Side-chain changes in a minibinder for an ATP-binding cassette protein

The target is an ATP-binding cassette domain-containing protein from Mycobacteriales.

Target sequence: MSTDPERELGDPGYAAGDTAPIAPVREDDVLLDAEGIGVDASWGHIYGPVDLTIRRGGVSVLVGSGGRGRTALLLTLAGRMKPSTGTLTAFGRTNKAQNLFTNAAIGFIDQVDGIEQTIRVRDVLTEQLRWKAPWYKFVGVGNEDDLERLCRPAFGPLTLPTLDAYVEELPELTAALFRIAMANMRKPPLLVVGGVDNLTRDASTERLLDRLIDLGREQTVITADVNGVVPRPGITDVIEVTNLTDHEFVWLEREDQIL

Starting binder sequence: DLEIWYLARYFLRLLSEAITIESWEKGESNPLLGIFVSKSIREKGRKSPEAAISQLEKLLSKAKDEKIKELIKQAIDVYKKIAKS

Here is the predicted structure of the unmutated complex.
Amino acid sequence: MSTDPERELGDPGYAAGDTAPIAPVREDDVLLDAEGIGVDASWGHIYGPVDLTIRRGGVSVLVGSGGRGRTALLLTLAGRMKPSTGTLTAFGRTNKAQNLFTNAAIGFIDQVDGIEQTIRVRDVLTEQLRWKAPWYKFVGVGNEDDLERLCRPAFGPLTLPTLDAYVEELPELTAALFRIAMANMRKPPLLVVGGVDNLTRDASTERLLDRLIDLGREQTVITADVNGVVPRPGITDVIEVTNLTDHEFVWLEREDQIL
Amino acid sequence: DLEIWYLARYFLRLLSEAITIESWEKGESNPLLGIFVSKSIREKGRKSPEAAISQLEKLLSKAKDEKIKELIKQAIDVYKKIAKS
Repeated sequence: MSTDPERELGDPGYAAGDTAPIAPVREDDVLLDAEGIGVDASWGHIYGPVDLTIRRGGVSVLVGSGGRGRTALLLTLAGRMKPSTGTLTAFGRTNKAQNLFTNAAIGFIDQVDGIEQTIRVRDVLTEQLRWKAPWYKFVGVGNEDDLERLCRPAFGPLTLPTLDAYVEELPELTAALFRIAMANMRKPPLLVVGGVDNLTRDASTERLLDRLIDLGREQTVITADVNGVVPRPGITDVIEVTNLTDHEFVWLEREDQIL
Repeated sequence: DLEIWYLARYFLRLLSEAITIESWEKGESNPLLGIFVSKSIREKGRKSPEAAISQLEKLLSKAKDEKIKELIKQAIDVYKKIAKS
């Protein structure tokens, strides 16, 4: 299985170098192109201007300070936060939110990735299965086969959580991978993941990055890290990003800017 | 019951998606739309279904898009059932 050429289904732009001469990045290799994007809110400047290009396939690592600017940029690239300024072209469409939103998932972004942490792994799994199914179709309680099938791609060789565990009780790496697995059930072309530096242990961060590289064999993955990573196979680009605010991202429940 | 709380999260997710798409395509720029609206209502609703209803009613009074209005009404109905249980 692993020697099958089909396992290397990627665009001509991949950075292996061994299968093709060095070529300029083609326009069809570009998944996202951001020109001067930024976000301002009534409570302050959040990020920008930012220029960046995400090539199709593998893992792209944004290098920049953790905080509200980096989180907002990740949400923007996933179609979940509109830039106030600048131009974002994604999947061949400029400023087309529905196209980007549909083609992207977000995972492992605290407070915004939609995973309820106060219920059991089984309950989250069941909800996500029902979410994917047609409304009228009966979907039973998620079981061990469902857990294996849906989580194994994200977990790889790592131990799956037990169905009876509460999500909030999971070890941090297990919780991150579970949240990514649930976000990635539809396997969209783009997966945007919270910064790997959100984990507290270096070994866990390295394991998370390894898992993202494996997912990047079939999808485009964006993540972040404050210090960056050493380039290696499966990491398509390491992109330094400036103009990010690094204050804690505080969700203002009483800020009535929507009302 | 887990089923009624599932319905609350379901309609809030659909509402988040609809608000985000409408905001982008109609050129409205508000970084609080979509994800933040859903997050705020979900968190308040976990502690007080009445607080979620109040926030949804405020949002309904300002909504212009018919799909968004319908999703808000559906979310309100679910939270009203939670409040009665």

However plausible they seem, the structures and binding effects described here are computed, not measured.

Where does the binder mutant p.Ile21Thr land relative to the parent, meaning the best design so far?

Prediction: Far below it. Ile21, in the binder's first helix, rests against Gln98 on a target helix. With threonine there, the binder cannot be placed reliably on the target. Threonine is smaller and more polar, so it may supply too little nonpolar surface. Ile21 stays.

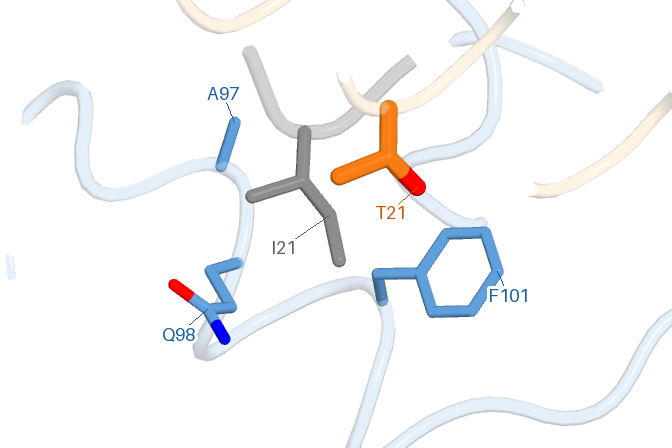
The p.Ile21Thr change, with the old side chain in gray, the new one in orange, and target residues Ala97, Gln98 and Phe101 in blue. These views use one predicted model apiece and draw its polar contacts as dashes; a bond that most other predictions lack is treated as absent in the text.

Judge the p.Arg9Trp mutant: does binding to the target drop?

Prediction: Yes, it drops steeply. The binder's Arg9, on the first helix, lies against target Glu116 and forms a salt bridge with target Glu127. The mutant has no dependable bound structure. Bulky, uncharged tryptophan cannot form that bridge, which probably makes it a poor match for this acidic patch. Arg9 is kept.

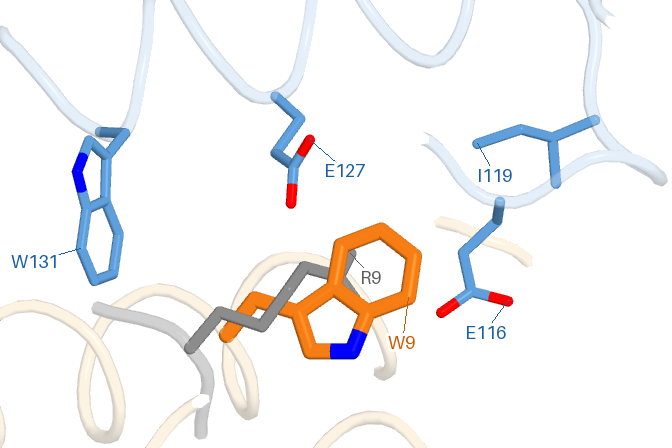
The p.Arg9Trp change beside target Glu116, Ile119, Glu127 and Trp131.

Is the effect of p.Ser40Arg on affinity positive, negative, or null?

Prediction: Essentially null. Neither serine nor arginine makes a lasting target contact from this site on the binder's second helix. Elsewhere, binder Arg13 gains a hydrogen bond to target Gln128 and binder Phe36 meets target Leu252, while binder Leu33 leaves target Ile258. These shifts bring no clear benefit, and the parent stands.

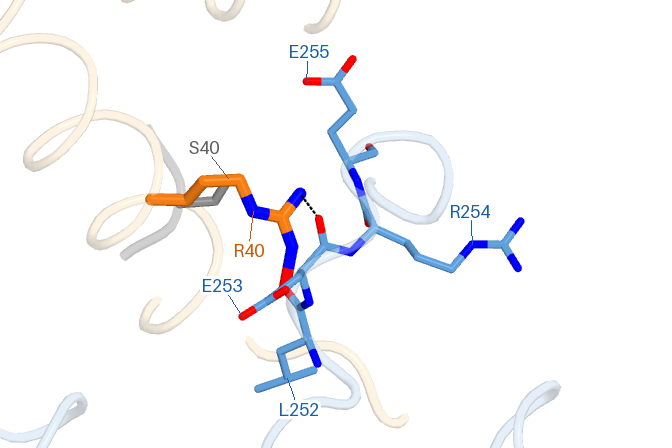
The p.Ser40Arg change with target Leu252, Glu253, Arg254 and Glu255.

Would p.Arg46His strengthen how the binder grips the target?

Prediction: No, it weakens the grip. Arg46 reaches from the binder's second helix to form a salt bridge with Glu116 in a target loop. Histidine is shorter and mostly neutral, so it probably cannot keep that pairing, although the mutant's placement is too uncertain to tell. Arg46 remains.

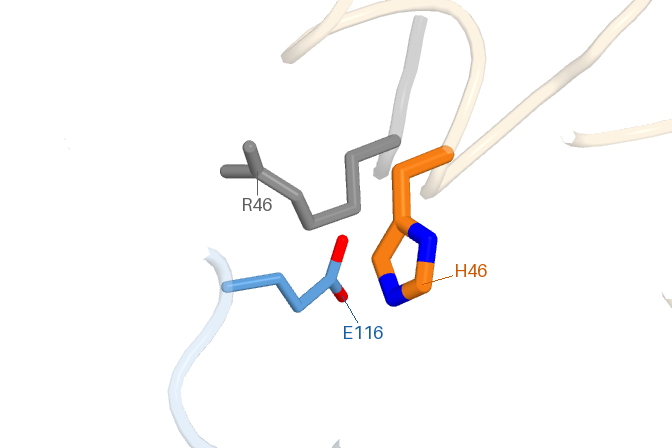
The p.Arg46His change near target Glu116.

Is the p.Arg9Ile mutant a gain, a loss, or neutral for binding?

Prediction: A large loss. Isoleucine removes the charge that binder Arg9 offers to target Glu127 and Glu116, and again no trustworthy complex emerges. Both a large and a compact hydrophobic residue fail here, which suggests that arginine's charge and flexible reach are what matter. The parent is unchanged.

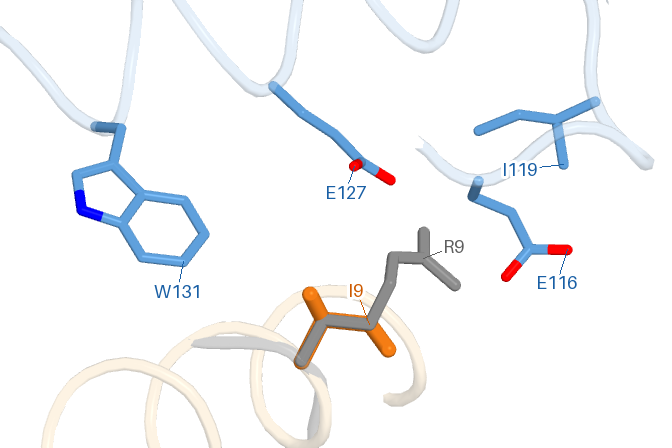
The p.Arg9Ile mutant laid onto the parent's pose, with target Glu116, Ile119, Glu127 and Trp131.

Where does p.Trp24Pro land relative to the parent?

Prediction: Far below it. Trp24, late in the binder's first helix, nestles among the target's loop residues Gly79, Met81, Lys82 and Pro83, along with Leu88 and Ala97. The mutant finds no convincing seat. Proline removes the broad aromatic ring and tends to disrupt helices, and either effect could be responsible. The change is dropped.

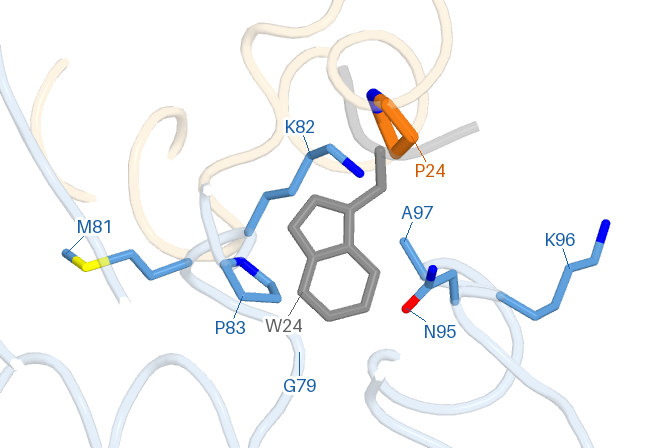
The p.Trp24Pro mutant laid onto the parent's pose, with target residues including Gly79, Met81, Lys82, Pro83 and Ala97.

Judge the p.Trp24Leu mutant: does binding drop?

Prediction: Yes, sharply. The binder's position is again unresolved. Leucine is hydrophobic and comfortable in a helix, so helix disruption alone is unlikely to explain both losses at this site. The target surface around Met81 and Pro83 seems to need tryptophan's large, flat ring. Trp24 stays.

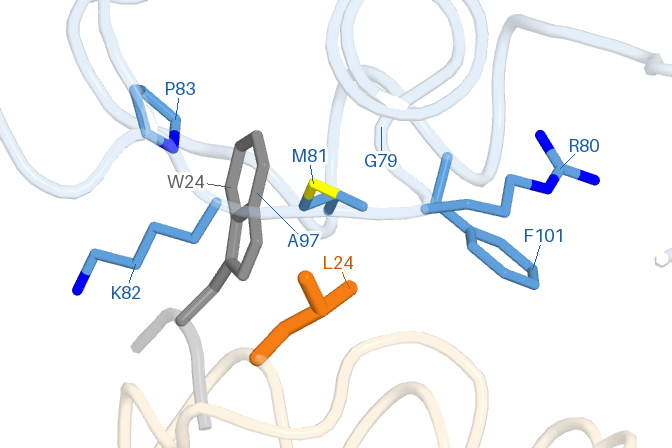
The p.Trp24Leu change among target residues including Gly79, Met81, Pro83, Ala97 and Phe101.

Is the effect of p.Ile35Leu on affinity positive, negative, or null?

Prediction: Null, or close to it. On the binder's second helix, Ile35 touches target Arg80 and Val112. Leucine keeps Val112 and trades Arg80 for target Trp251. The site appears to accept either of these equally sized hydrophobic side chains, and the parent keeps isoleucine.

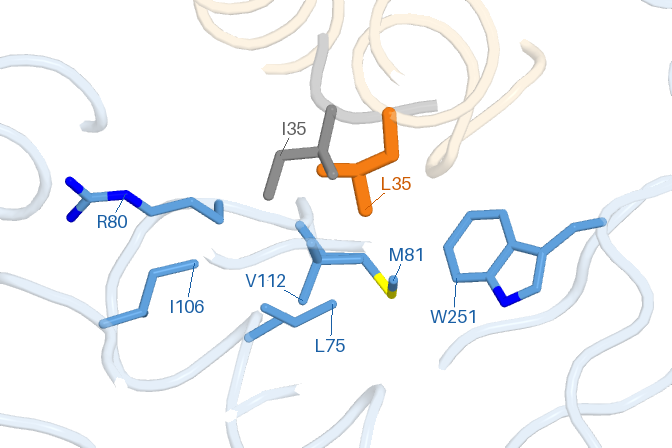
The p.Ile35Leu change with target residues including Arg80, Val112 and Trp251.

Would p.Tyr10Arg/p.Leu32Thr strengthen the binder's grip?

Prediction: Yes, it strengthens binding. In the binder's first helix, Arg10 lies against target Trp131, as tyrosine does in the parent. In its second, Thr32 meets target Gln257 and Ile258 in place of leucine's partner, target Trp43, while binder Leu33 loses Ile258. Arginine's charge may interact well with the aromatic ring, and threonine may suit a partly polar site, but neither change is tested alone. The double mutant becomes the parent.

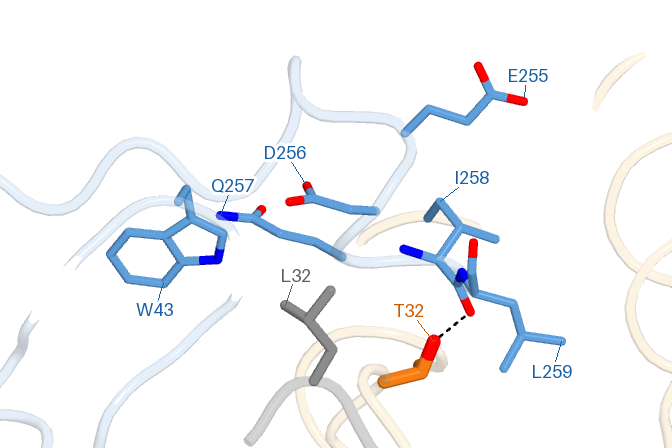
The p.Leu32Thr change with target residues including Trp43, Gln257 and Ile258.

Is p.Glu25Ala/p.Leu33Ile a gain, a loss, or neutral for binding?

Prediction: A large loss. In the parent, the binder's first-helix Glu25 only grazes target Gln98, and its second-helix Leu33 leans on target Met81. The mutant yields no reliable arrangement. Isoleucine branches close to the backbone and might fit poorly, or the lost glutamate might matter, but the two effects cannot be separated. Neither change is kept.

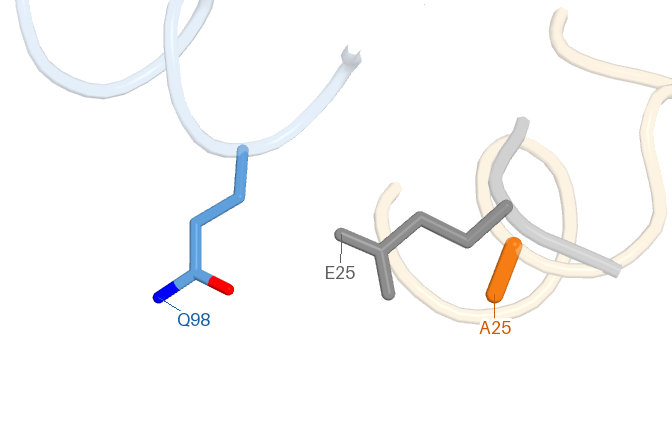
The p.Glu25Ala change, with the mutant laid onto the parent's pose, near target Gln98.

Where does the p.Lys39Ala mutant land relative to the parent?

Prediction: Above it. Lys39, on the binder's second helix, sits against target Gln111, whereas alanine just brushes target Gln111, Val112 and Trp251. Binder Leu2 picks up target Asp123 and binder Leu33 picks up target Ala41 and Trp43, though binder Trp24 loses target Gly79. A small, helix-favoring residue may let this particular parent settle differently. Ala39 is carried forward.

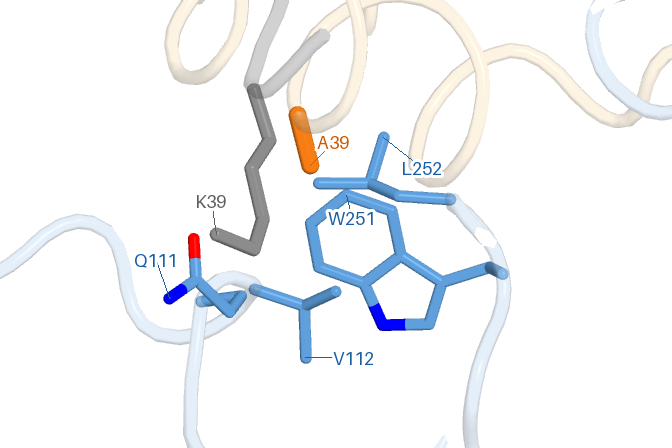
The p.Lys39Ala change beside target Gln111, Val112, Trp251 and Leu252.

Judge the p.Ala8Lys mutant: does binding to the target drop?

Prediction: Yes, by a wide margin. Neither residue holds a steady target contact from this first-helix position. Binder Trp5 gains target Ile119 and Glu127, but binder Arg9, Leu33 and Phe36 lose their packing against target Glu116, Ala41 and Leu75, respectively. Direct contacts do not explain the loss; a long, charged side chain may disturb how the binder's helices sit. Ala8 stays.

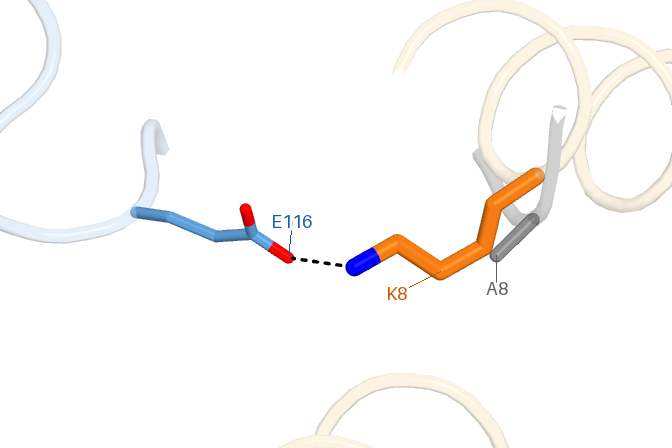
The p.Ala8Lys change with target Glu116.

Is the effect of p.Asn30Asp on affinity positive, negative, or null?

Prediction: Positive. Asn30, in the loop between the binder's first two helices, has no lasting partner on the target. Aspartate touches target Ala41 and hydrogen bonds to target Ser42, including its backbone, plausibly because a carboxylate is a stronger acceptor than an amide. Binder Thr32 gains a hydrogen bond to target Trp43 and contact with target Met81, and binder Trp24 regains target Gly79. Binder Leu33 lets go of target Ala41, Trp43 and Met81. This mutant becomes the parent.

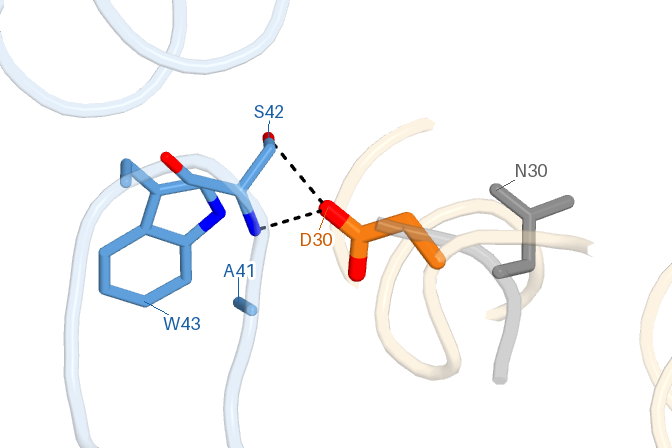
The p.Asn30Asp change beside target Ala41, Ser42 and Trp43.

Would p.Ala39Lys strengthen how the binder grips the target?

Prediction: No, binding stays roughly where it is. Binder Ala39 now contacts target Val112, and the restored lysine adds target Gln111 and Trp251, while binder Asp30 reaches target Ile258. The extra contacts bring no clear gain, yet lysine no longer carries a clear cost, so alanine's earlier advantage seems to depend on the surrounding sequence. The parent keeps Ala39.

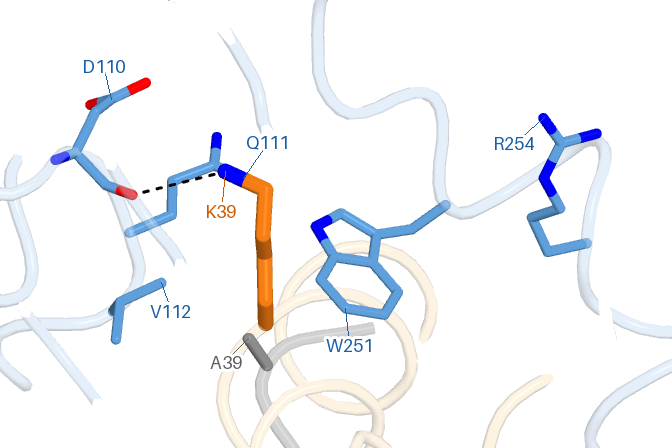
The p.Ala39Lys change with target residues including Gln111, Val112 and Trp251.

The best design overall is p.Tyr10Arg/p.Asn30Asp/p.Leu32Thr/p.Lys39Ala. It has a confidently modelled interface and is predicted to bind far better than the starting binder.

Final binder sequence: DLEIWYLARRFLRLLSEAITIESWEKGESDPTLGIFVSASIREKGRKSPEAAISQLEKLLSKAKDEKIKELIKQAIDVYKKIAKS

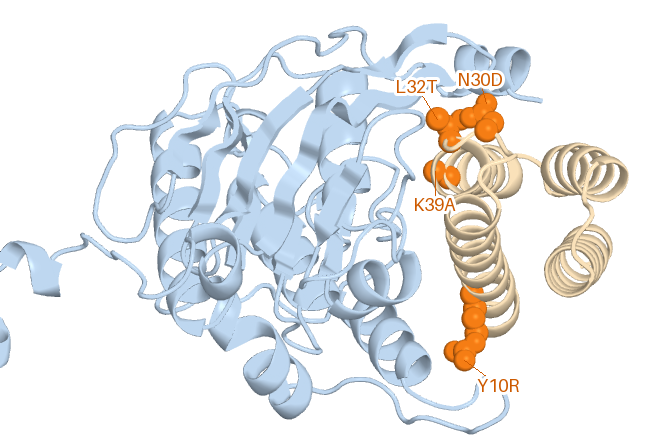
The whole final complex, with the target in pale blue, the binder in pale orange, and side chains that differ from the start as orange spheres.

On the binder's first helix, the predictions favor arginine at position 9, facing target Glu116 and Glu127, and tryptophan at 24, covering the target loop from Gly79 to Pro83. In the final model, binder Glu3 also pairs with target Arg130, and binder Arg10, Arg13 and Leu14 gather around target Trp131.

In the binder's loop and second helix, they favor polar groups facing target Ser42 and Trp43: aspartate at 30, and threonine at 32, whose benefit is seen only together with Arg10. Hydrophobic binder residues at 35 and 36 cover target Leu75 and Val112, and either isoleucine or leucine serves at 35. Positions 39 and 40 appear more forgiving.

The predictions argue against hydrophobic replacements for binder Arg9, smaller residues for Trp24, lysine at 8, and alanine at 25 combined with isoleucine at 33. They also favor keeping binder Ile21 and Arg46 over threonine and histidine, though that evidence comes from the starting design: in the final model, Ile21 has no steady target contact and Arg46 rests against target Thr118.